# Varying a minibinder against a flavin reductase-like protein

The target is a flavin reductase like domain-containing protein from the Terrabacteria group, possibly a single domain of it: MELSAFKYGANAVSFIKNEKKYGMICAWAMQADYDKILMLLGAQSITGKNICKGDIIGVSALNEDQQDIVDALGLNHSDDTDKFINIKYTINDSAILIDGASNCMIVEVLDVLHLEGIEEDNLIYGLVKSFTSNDSKKYAL

The starting design is a minibinder of 65 residues: SSELLKRVIEEAIKQAKEQGVDATDEEVKKEVEKLYHNFQHHFHGPGSDEDVIKLVTRAAIKNLQ

Structure prediction before any mutation:
Amino acid sequence: MELSAFKYGANAVSFIKNEKKYGMICAWAMQADYDKILMLLGAQSITGKNICKGDIIGVSALNEDQQDIVDALGLNHSDDTDKFINIKYTINDSAILIDGASNCMIVEVLDVLHLEGIEEDNLIYGLVKSFTSNDSKKYAL
Amino acid sequence: SSELLKRVIEEAIKQAKEQGVDATDEEVKKEVEKLYHNFQHHFHGPGSDEDVIKLVTRAAIKNLQ
Repeated sequence: MELSAFKYGANAVSFIKNEKKYGMICAWAMQADYDKILMLLGAQSITGKNICKGDIIGVSALNEDQQDIVDALGLNHSDDTDKFINIKYTINDSAILIDGASNCMIVEVLDVLHLEGIEEDNLIYGLVKSFTSNDSKKYAL
Repeated sequence: SSELLKRVIEEAIKQAKEQGVDATDEEVKKEVEKLYHNFQHHFHGPGSDEDVIKLVTRAAIKNLQ
């Protein structure tokens, strides 16, 4: 029997580092405190392994009408060189923010945590430095 | 796991036939395999096996149309 403890959304984790765009989808995310988030990301994923303490990254909580963004960043495989080619986004410093998402967050990575019993994933602990919001309904898995 | 991938392939073949998608079973399987591989690298924490089946099947059907 599978544990299904919470309802999950879909969050785009996206940024520019060393002149390359990175992006993936994270569903295992929560808000901690008023201005902090936690995200579990695969330690061996291309995007996840390029996140280090001190980085500024974009985190966009996608809305229910953004299945095309979930597909592009989480499932698109036909052209791996630019996942963002058909995505409307805004760049702020190194953060990529997905236009129209329910929340767009500029996040400073405070720590990359290695939790007991979770060997293949890292827990990203981030400070939300600023954000925007709209009234759209969040994407639900 | 190879068991989850098998379940996605079976569901995708079923839905492709139900929706009249112009694709052979082998073409559906190959598309699912590509998407499943990319999912494992670019999507983290979908919740359950059923969520993965739903996500990958829907994307495969869309791509084959």

The site combines a strand and loop at target I25 to W28, a neighbouring strand at L40 and L41, a helix and loop from Q67 to H77, and the terminal L141. The binder lays its second helix against target G74, L75 and H77, runs the following loop along I25 to W28, and reaches Q67 and L141 with its third helix.

All structures and binding effects here are computed, and would need testing by experiment. Each trial is compared with the parent sequence, meaning the best design up to that point.

## Trial 1: G45->W

Binder G45 sits in the loop, only grazing target A27, W28 and L141. Tryptophan here is predicted to impair binding. The new ring rests on target L141 and binder L35 reaches target N76, but binder H44 stops packing against target D121. The bulk may disturb the adjoining loop.

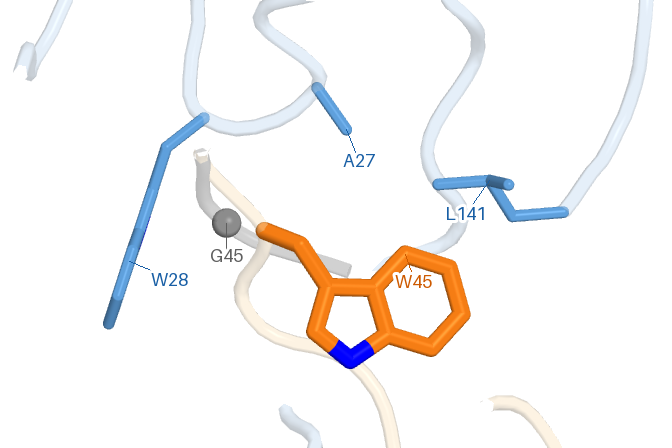
G45->W near target A27, W28 and L141, with the old side chain gray, the new one orange and target residues blue. Only one of the repeated predictions is pictured each time, with dashes for its possible hydrogen bonds; the text follows the consensus of the predictions, so the two can differ.

## Trial 2: F43->I

In the same binder loop, F43 packs against target I25, V70, G74 and L141, a largely nonpolar patch. The mutation gives a predicted loss. The variant cannot be placed reliably, but a shorter, branched side chain plausibly covers this patch less well than a flat ring.

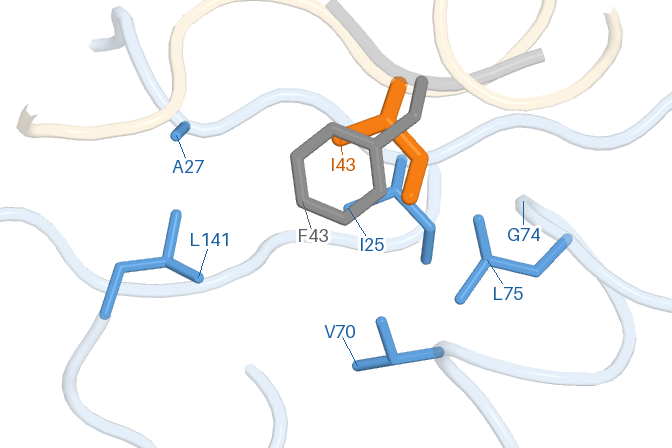
F43->I with target I25, V70, G74 and L141.

## Trial 3: H42->E + F43->L

Binder H42, at the end of the second helix, pairs its backbone with target I25 and lies against G74, while F43 covers the nonpolar patch. Together the mutations are predicted to diminish binding. No dependable pose emerges, and this trial cannot separate their effects.

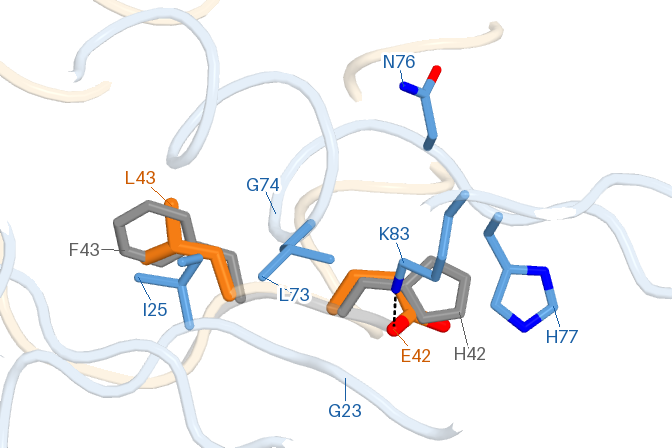
H42->E + F43->L with target I25, G74, H77 and K83.

## Trial 4: F43->Y + D51->E

This pair adds a hydroxyl to the ring on the nonpolar patch and lengthens binder D51, a third-helix residue that just brushes target L141. The result is a predicted loss. With the binding geometry uncertain, either mutation could be responsible.

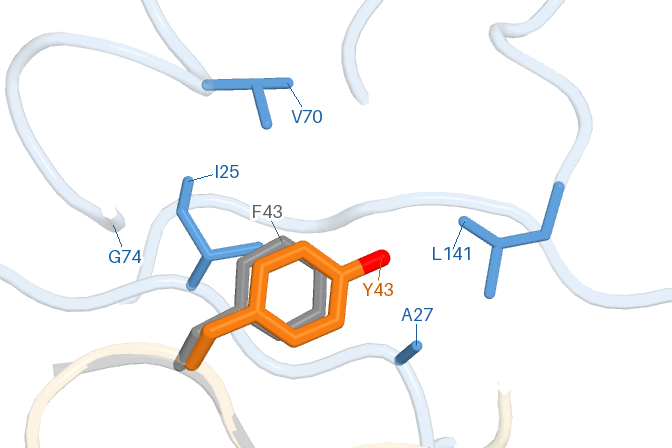
F43->Y beside target I25, A27, V70, G74 and L141.

## Trial 5: F43->W

A larger aromatic replaces binder F43 among target I25, V70, G74 and L141. It is predicted to impair binding. There is no trustworthy pose to inspect, though the indole may simply be too large for the space.

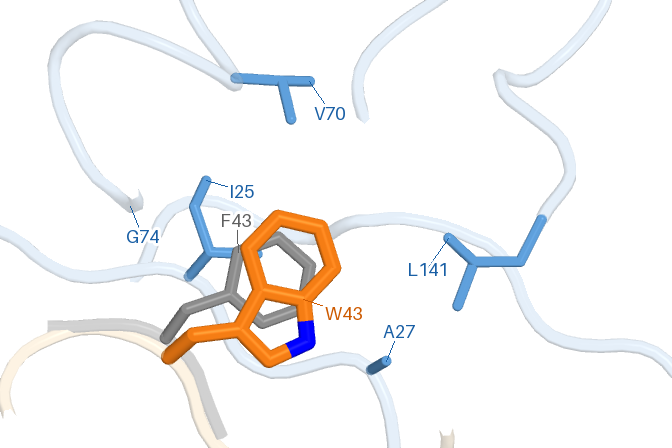
F43->W among target I25, A27, V70, G74 and L141.

## Trial 6: P46->E

P46, in the binder loop, makes only glancing contact with target A27 and L141. Glutamate brings a large predicted loss, and the variant finds no clear placement. Such light contacts do not explain the effect. Proline restricts the backbone, so it may hold the loop in shape for its neighbours.

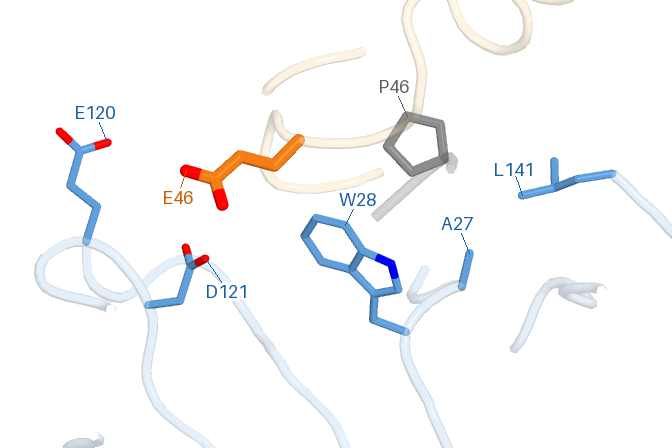
P46->E laid onto the parent's pose, with target A27, W28, E120, D121 and L141.

## Trial 7: D51->Y

On the binder's third helix, D51 scarcely reaches target L141. Tyrosine is predicted to boost binding greatly. It packs against target Y139 and L141 and hydrogen bonds to Y139, probably giving this helix an anchor that the short carboxylate could not.

Elsewhere, binder N38 now touches target N76, and binder D49 loses both a backbone hydrogen bond and a close like-charge contact with target E2. Y51 joins the parent sequence.

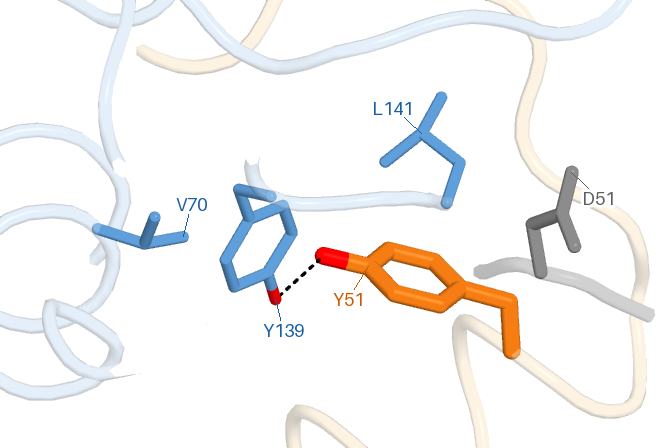
D51->Y with target V70, Y139 and L141.

## Trial 8: H42->L + H44->I

Both binder histidines make backbone hydrogen bonds to target I25, and H42 also touches target G74. H44 further pairs with the backbone of target A27 and W28, lies against W28, L40, L41 and D121, and hydrogen bonds to D121. Making both aliphatic is predicted to diminish binding sharply. The pose is unresolved, so lost polar interactions are only a possible cause, and neither mutation can be singled out.

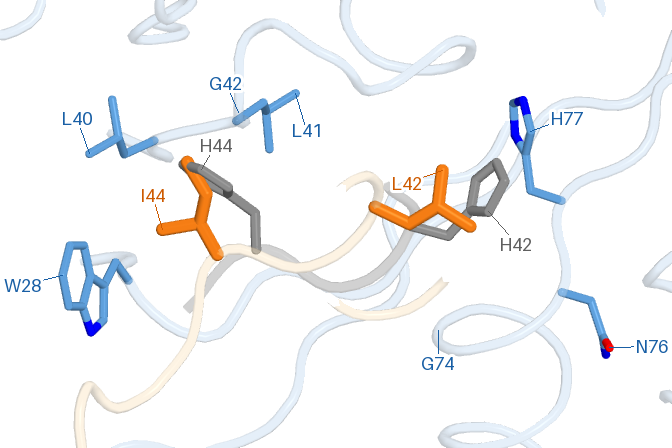
H42->L + H44->I with target W28, L40, L41, G74 and H77.

## Trial 9: N38->Q

From the second helix, binder N38 hydrogen bonds to the backbone of target L75 and nestles against L75, N76 and H77. Lengthening it by one methylene produces a large predicted loss. No reliable complex is obtained, but the amide probably has to sit at a particular distance from the target backbone.

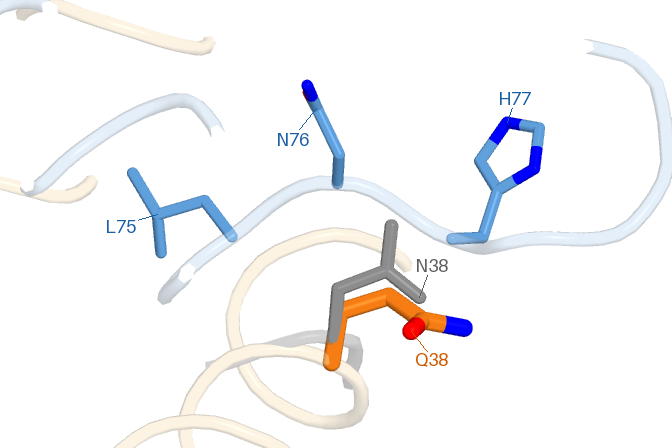
N38->Q beside target L75, N76 and H77.

## Trial 10: H42->E

Binder H42, with its backbone bond to target I25 and its contact with G74, now changes alone. Glutamate is predicted to improve binding. It keeps both interactions, adds packing against target H77 and forms a salt bridge with K83, a plausible source of the gain.

E42 is carried forward. This points to F43->L as the likelier problem in trial 3, although the parent sequence there lacks Y51.

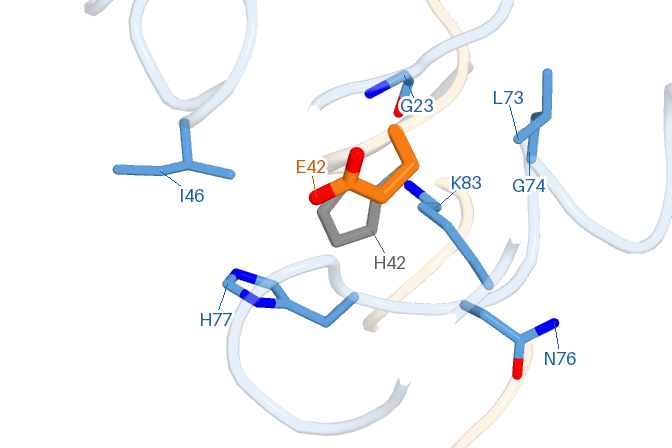
H42->E with target G74, N76, H77 and K83.

## Trial 11: F39->M + H44->Q

Binder F39, in the second helix, leans on target L75. In the current parent sequence, H44 pairs with the backbone of target I25 and A27 and contacts W28, L40, L41 and G42. The combination yields a predicted gain, and both mutations are kept.

M39 still covers target L75. Binder Q44 retains the backbone pairing, packs against target C26, W28, L40 and L41, and hydrogen bonds to the backbone of G42. Binder E42 picks up target N76, while P46 no longer packs against target Y8, A27 and W28. The new hydrogen bond may help, but neither mutation is tested alone.

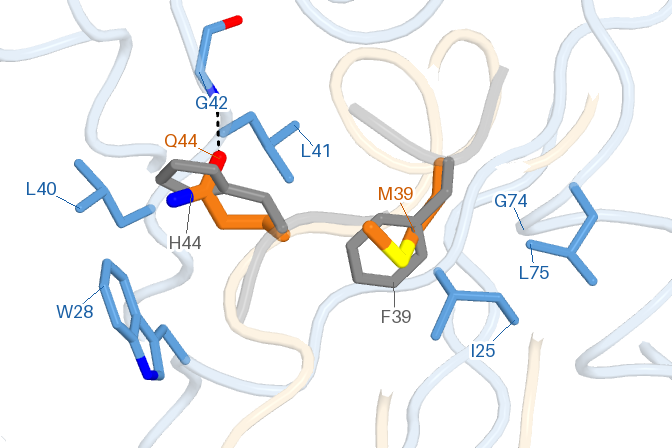
F39->M + H44->Q with target I25, W28, L40, L41, G42 and L75.

## Trial 12: R58->N

R58, on the binder's third helix, lies against target Q67 and forms a salt bridge with D71. Predicted binding is about unchanged with asparagine, although it makes no lasting target contact. Perhaps the salt bridge does little more than repay the cost of taking its charges out of water. The parent sequence keeps R58.

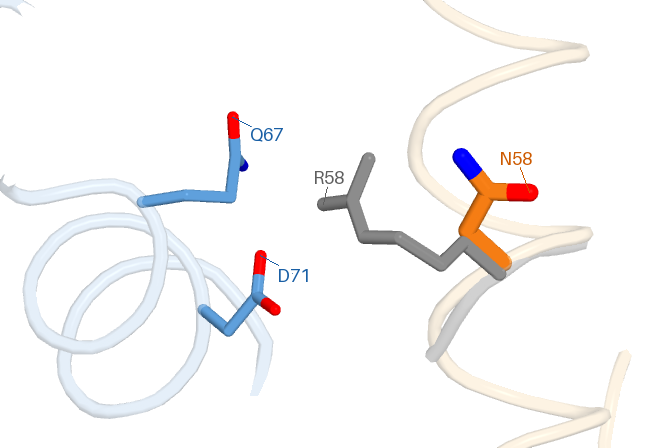
R58->N near target Q67 and D71.

## Trial 13: N38->S

Here binder N38 hydrogen bonds to the backbone of target L75 and touches L75 and N76. Serine is predicted to impair binding severely. It still touches both residues but loses the hydrogen bond. Further away, binder Q44 loses target C26 and L40, Y51 stops packing against target Y139, and P46 gains target Y8 and W28. With both a longer and a shorter polar residue faring badly, asparagine's reach seems to matter.

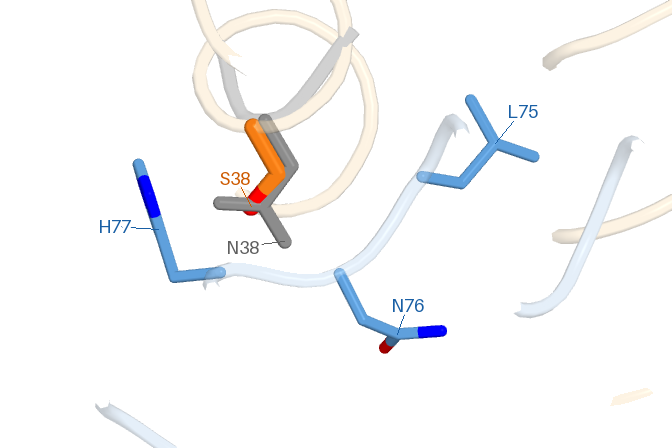
N38->S beside target L75, N76 and H77.

## Trial 14: E42->S + A59->F

Binder E42 pairs with the backbone of target I25, contacts G74, N76 and H77, and bridges to K83. Binder A59, on the third helix, hardly meets target L75. The pair leaves predicted binding much the same, and neither is kept.

S42 holds on to target I25 and G74, gives up N76 and H77, and exchanges the salt bridge for a hydrogen bond to K83. F59 settles against target D71 and L75, and binder L35 also contacts L75. Added packing may offset a weaker position 42, or both mutations may be neutral.

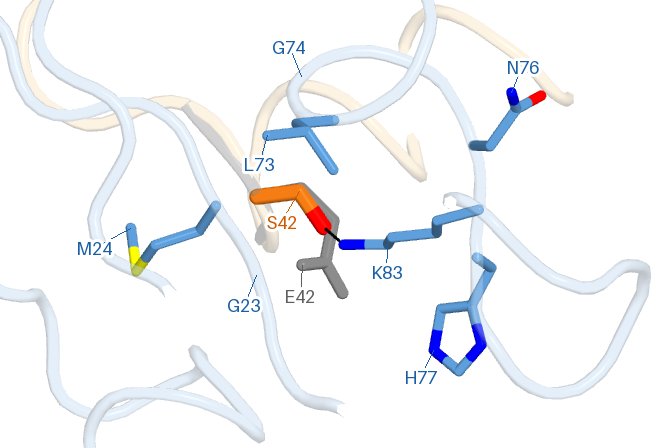
E42->S with target G74, N76, H77 and K83.

## Trial 15: F43->Y

Tyrosine is now the only change, replacing binder F43 against target I25, V70, G74 and L141. The predicted loss is large. Of those contacts only I25 survives. Binder Q44 and Y51 lose the same packing as in trial 13, while P46 gains target Y8, A27 and W28. The patch probably offers the hydroxyl neither room nor a partner, so the loop sits differently.

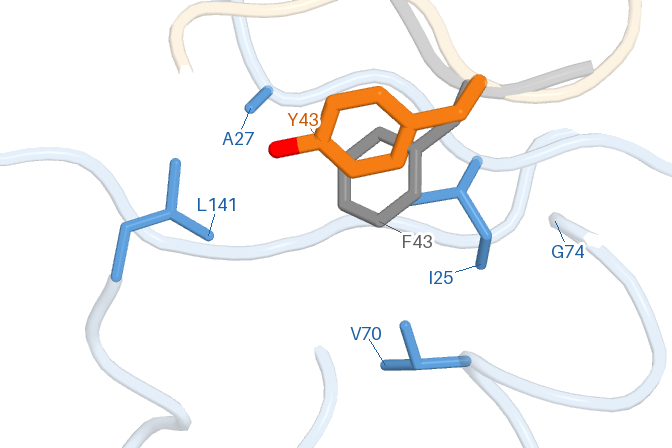
F43->Y with target I25, A27, V70, G74 and L141.

## Trial 16: Q44->N

Binder Q44 hydrogen bonds to the backbone of target I25, A27 and G42, and fits against C26, W28, L40 and L41. Shortening it makes no appreciable predicted difference. N44 loses that packing and the G42 bond, but extends the backbone pairing to target W28 and hydrogen bonds to D121 and the backbone of L40. Binder P46 also regains target Y8, A27 and W28. One set of contacts apparently substitutes for the other, and the parent sequence retains Q44.

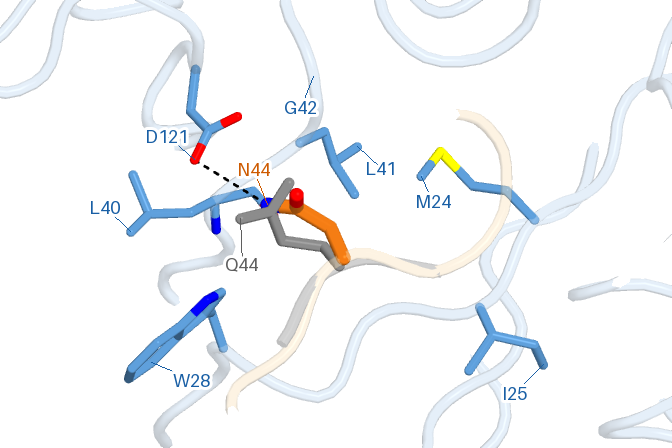
Q44->N among target I25, W28, L40, L41, G42 and D121.

## Trial 17: Q44->F

A nonpolar ring replaces the binder amide that touches target C26, W28, L40 and L41 and bonds to the backbone of G42. This is predicted to diminish binding. F44 preserves the backbone pairing and packs against target W28, L40, L41 and G42, but the G42 hydrogen bond and C26 contact disappear, and binder E42 loses target N76. Packing alone seems a poor substitute for a polar side chain here.

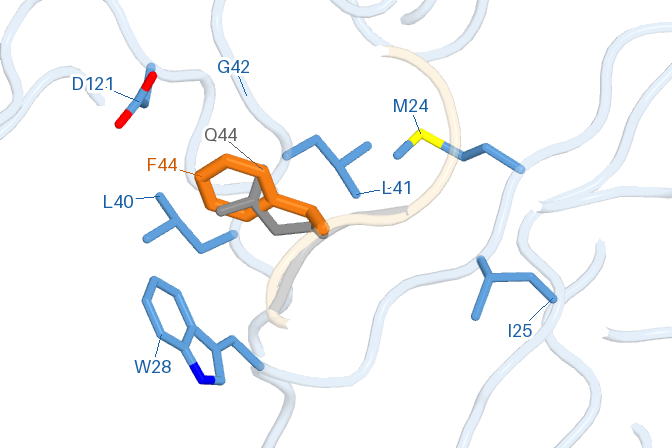
Q44->F among target I25, W28, L40, L41, G42 and D121.

## The best design and what the target wants

The best design is that of trial 11, carrying F39->M + H42->E + H44->Q + D51->Y: SSELLKRVIEEAIKQAKEQGVDATDEEVKKEVEKLYHNMQHEFQGPGSDEYVIKLVTRAAIKNLQ

It shows a large predicted gain over the start, with a confidently modelled interface. Around the edges, binder H41 hydrogen bonds to the target's own Q44, and binder K62 forms a salt bridge with target D68.

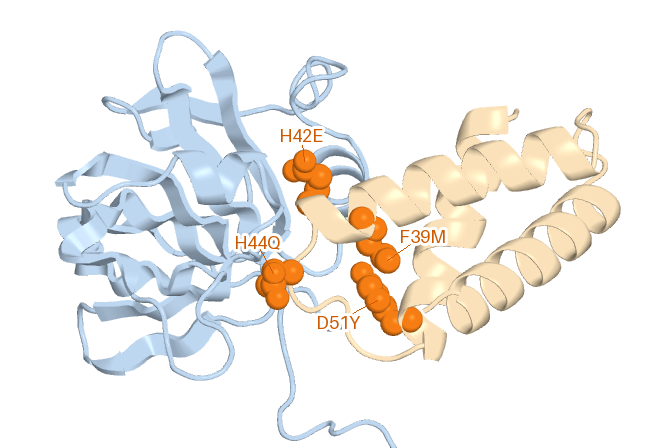
The final complex, with the target pale blue, the binder pale orange and side chains that differ from the start as orange spheres.

The predictions favor a binder that pairs the backbone of positions 42 and 44 with target I25 and A27, and surrounds that pairing with closely fitted side chains. They favor phenylalanine at 43 on the nonpolar patch, asparagine at 38 to reach the backbone of target L75, and tyrosine at 51 against target Y139 and L141. Glutamate at 42 suits target K83, and either glutamine or asparagine serves at 44. Methionine at 39 fits against target L75, though its own contribution is unknown, and the salt bridge from binder R58 appears dispensable.

The predictions argue against resizing N38, changing the ring of F43 even by a hydroxyl, and putting a nonpolar ring at 44. They also favor keeping the binder's G45 and P46, probably because these residues shape the loop that carries the centre of the interface.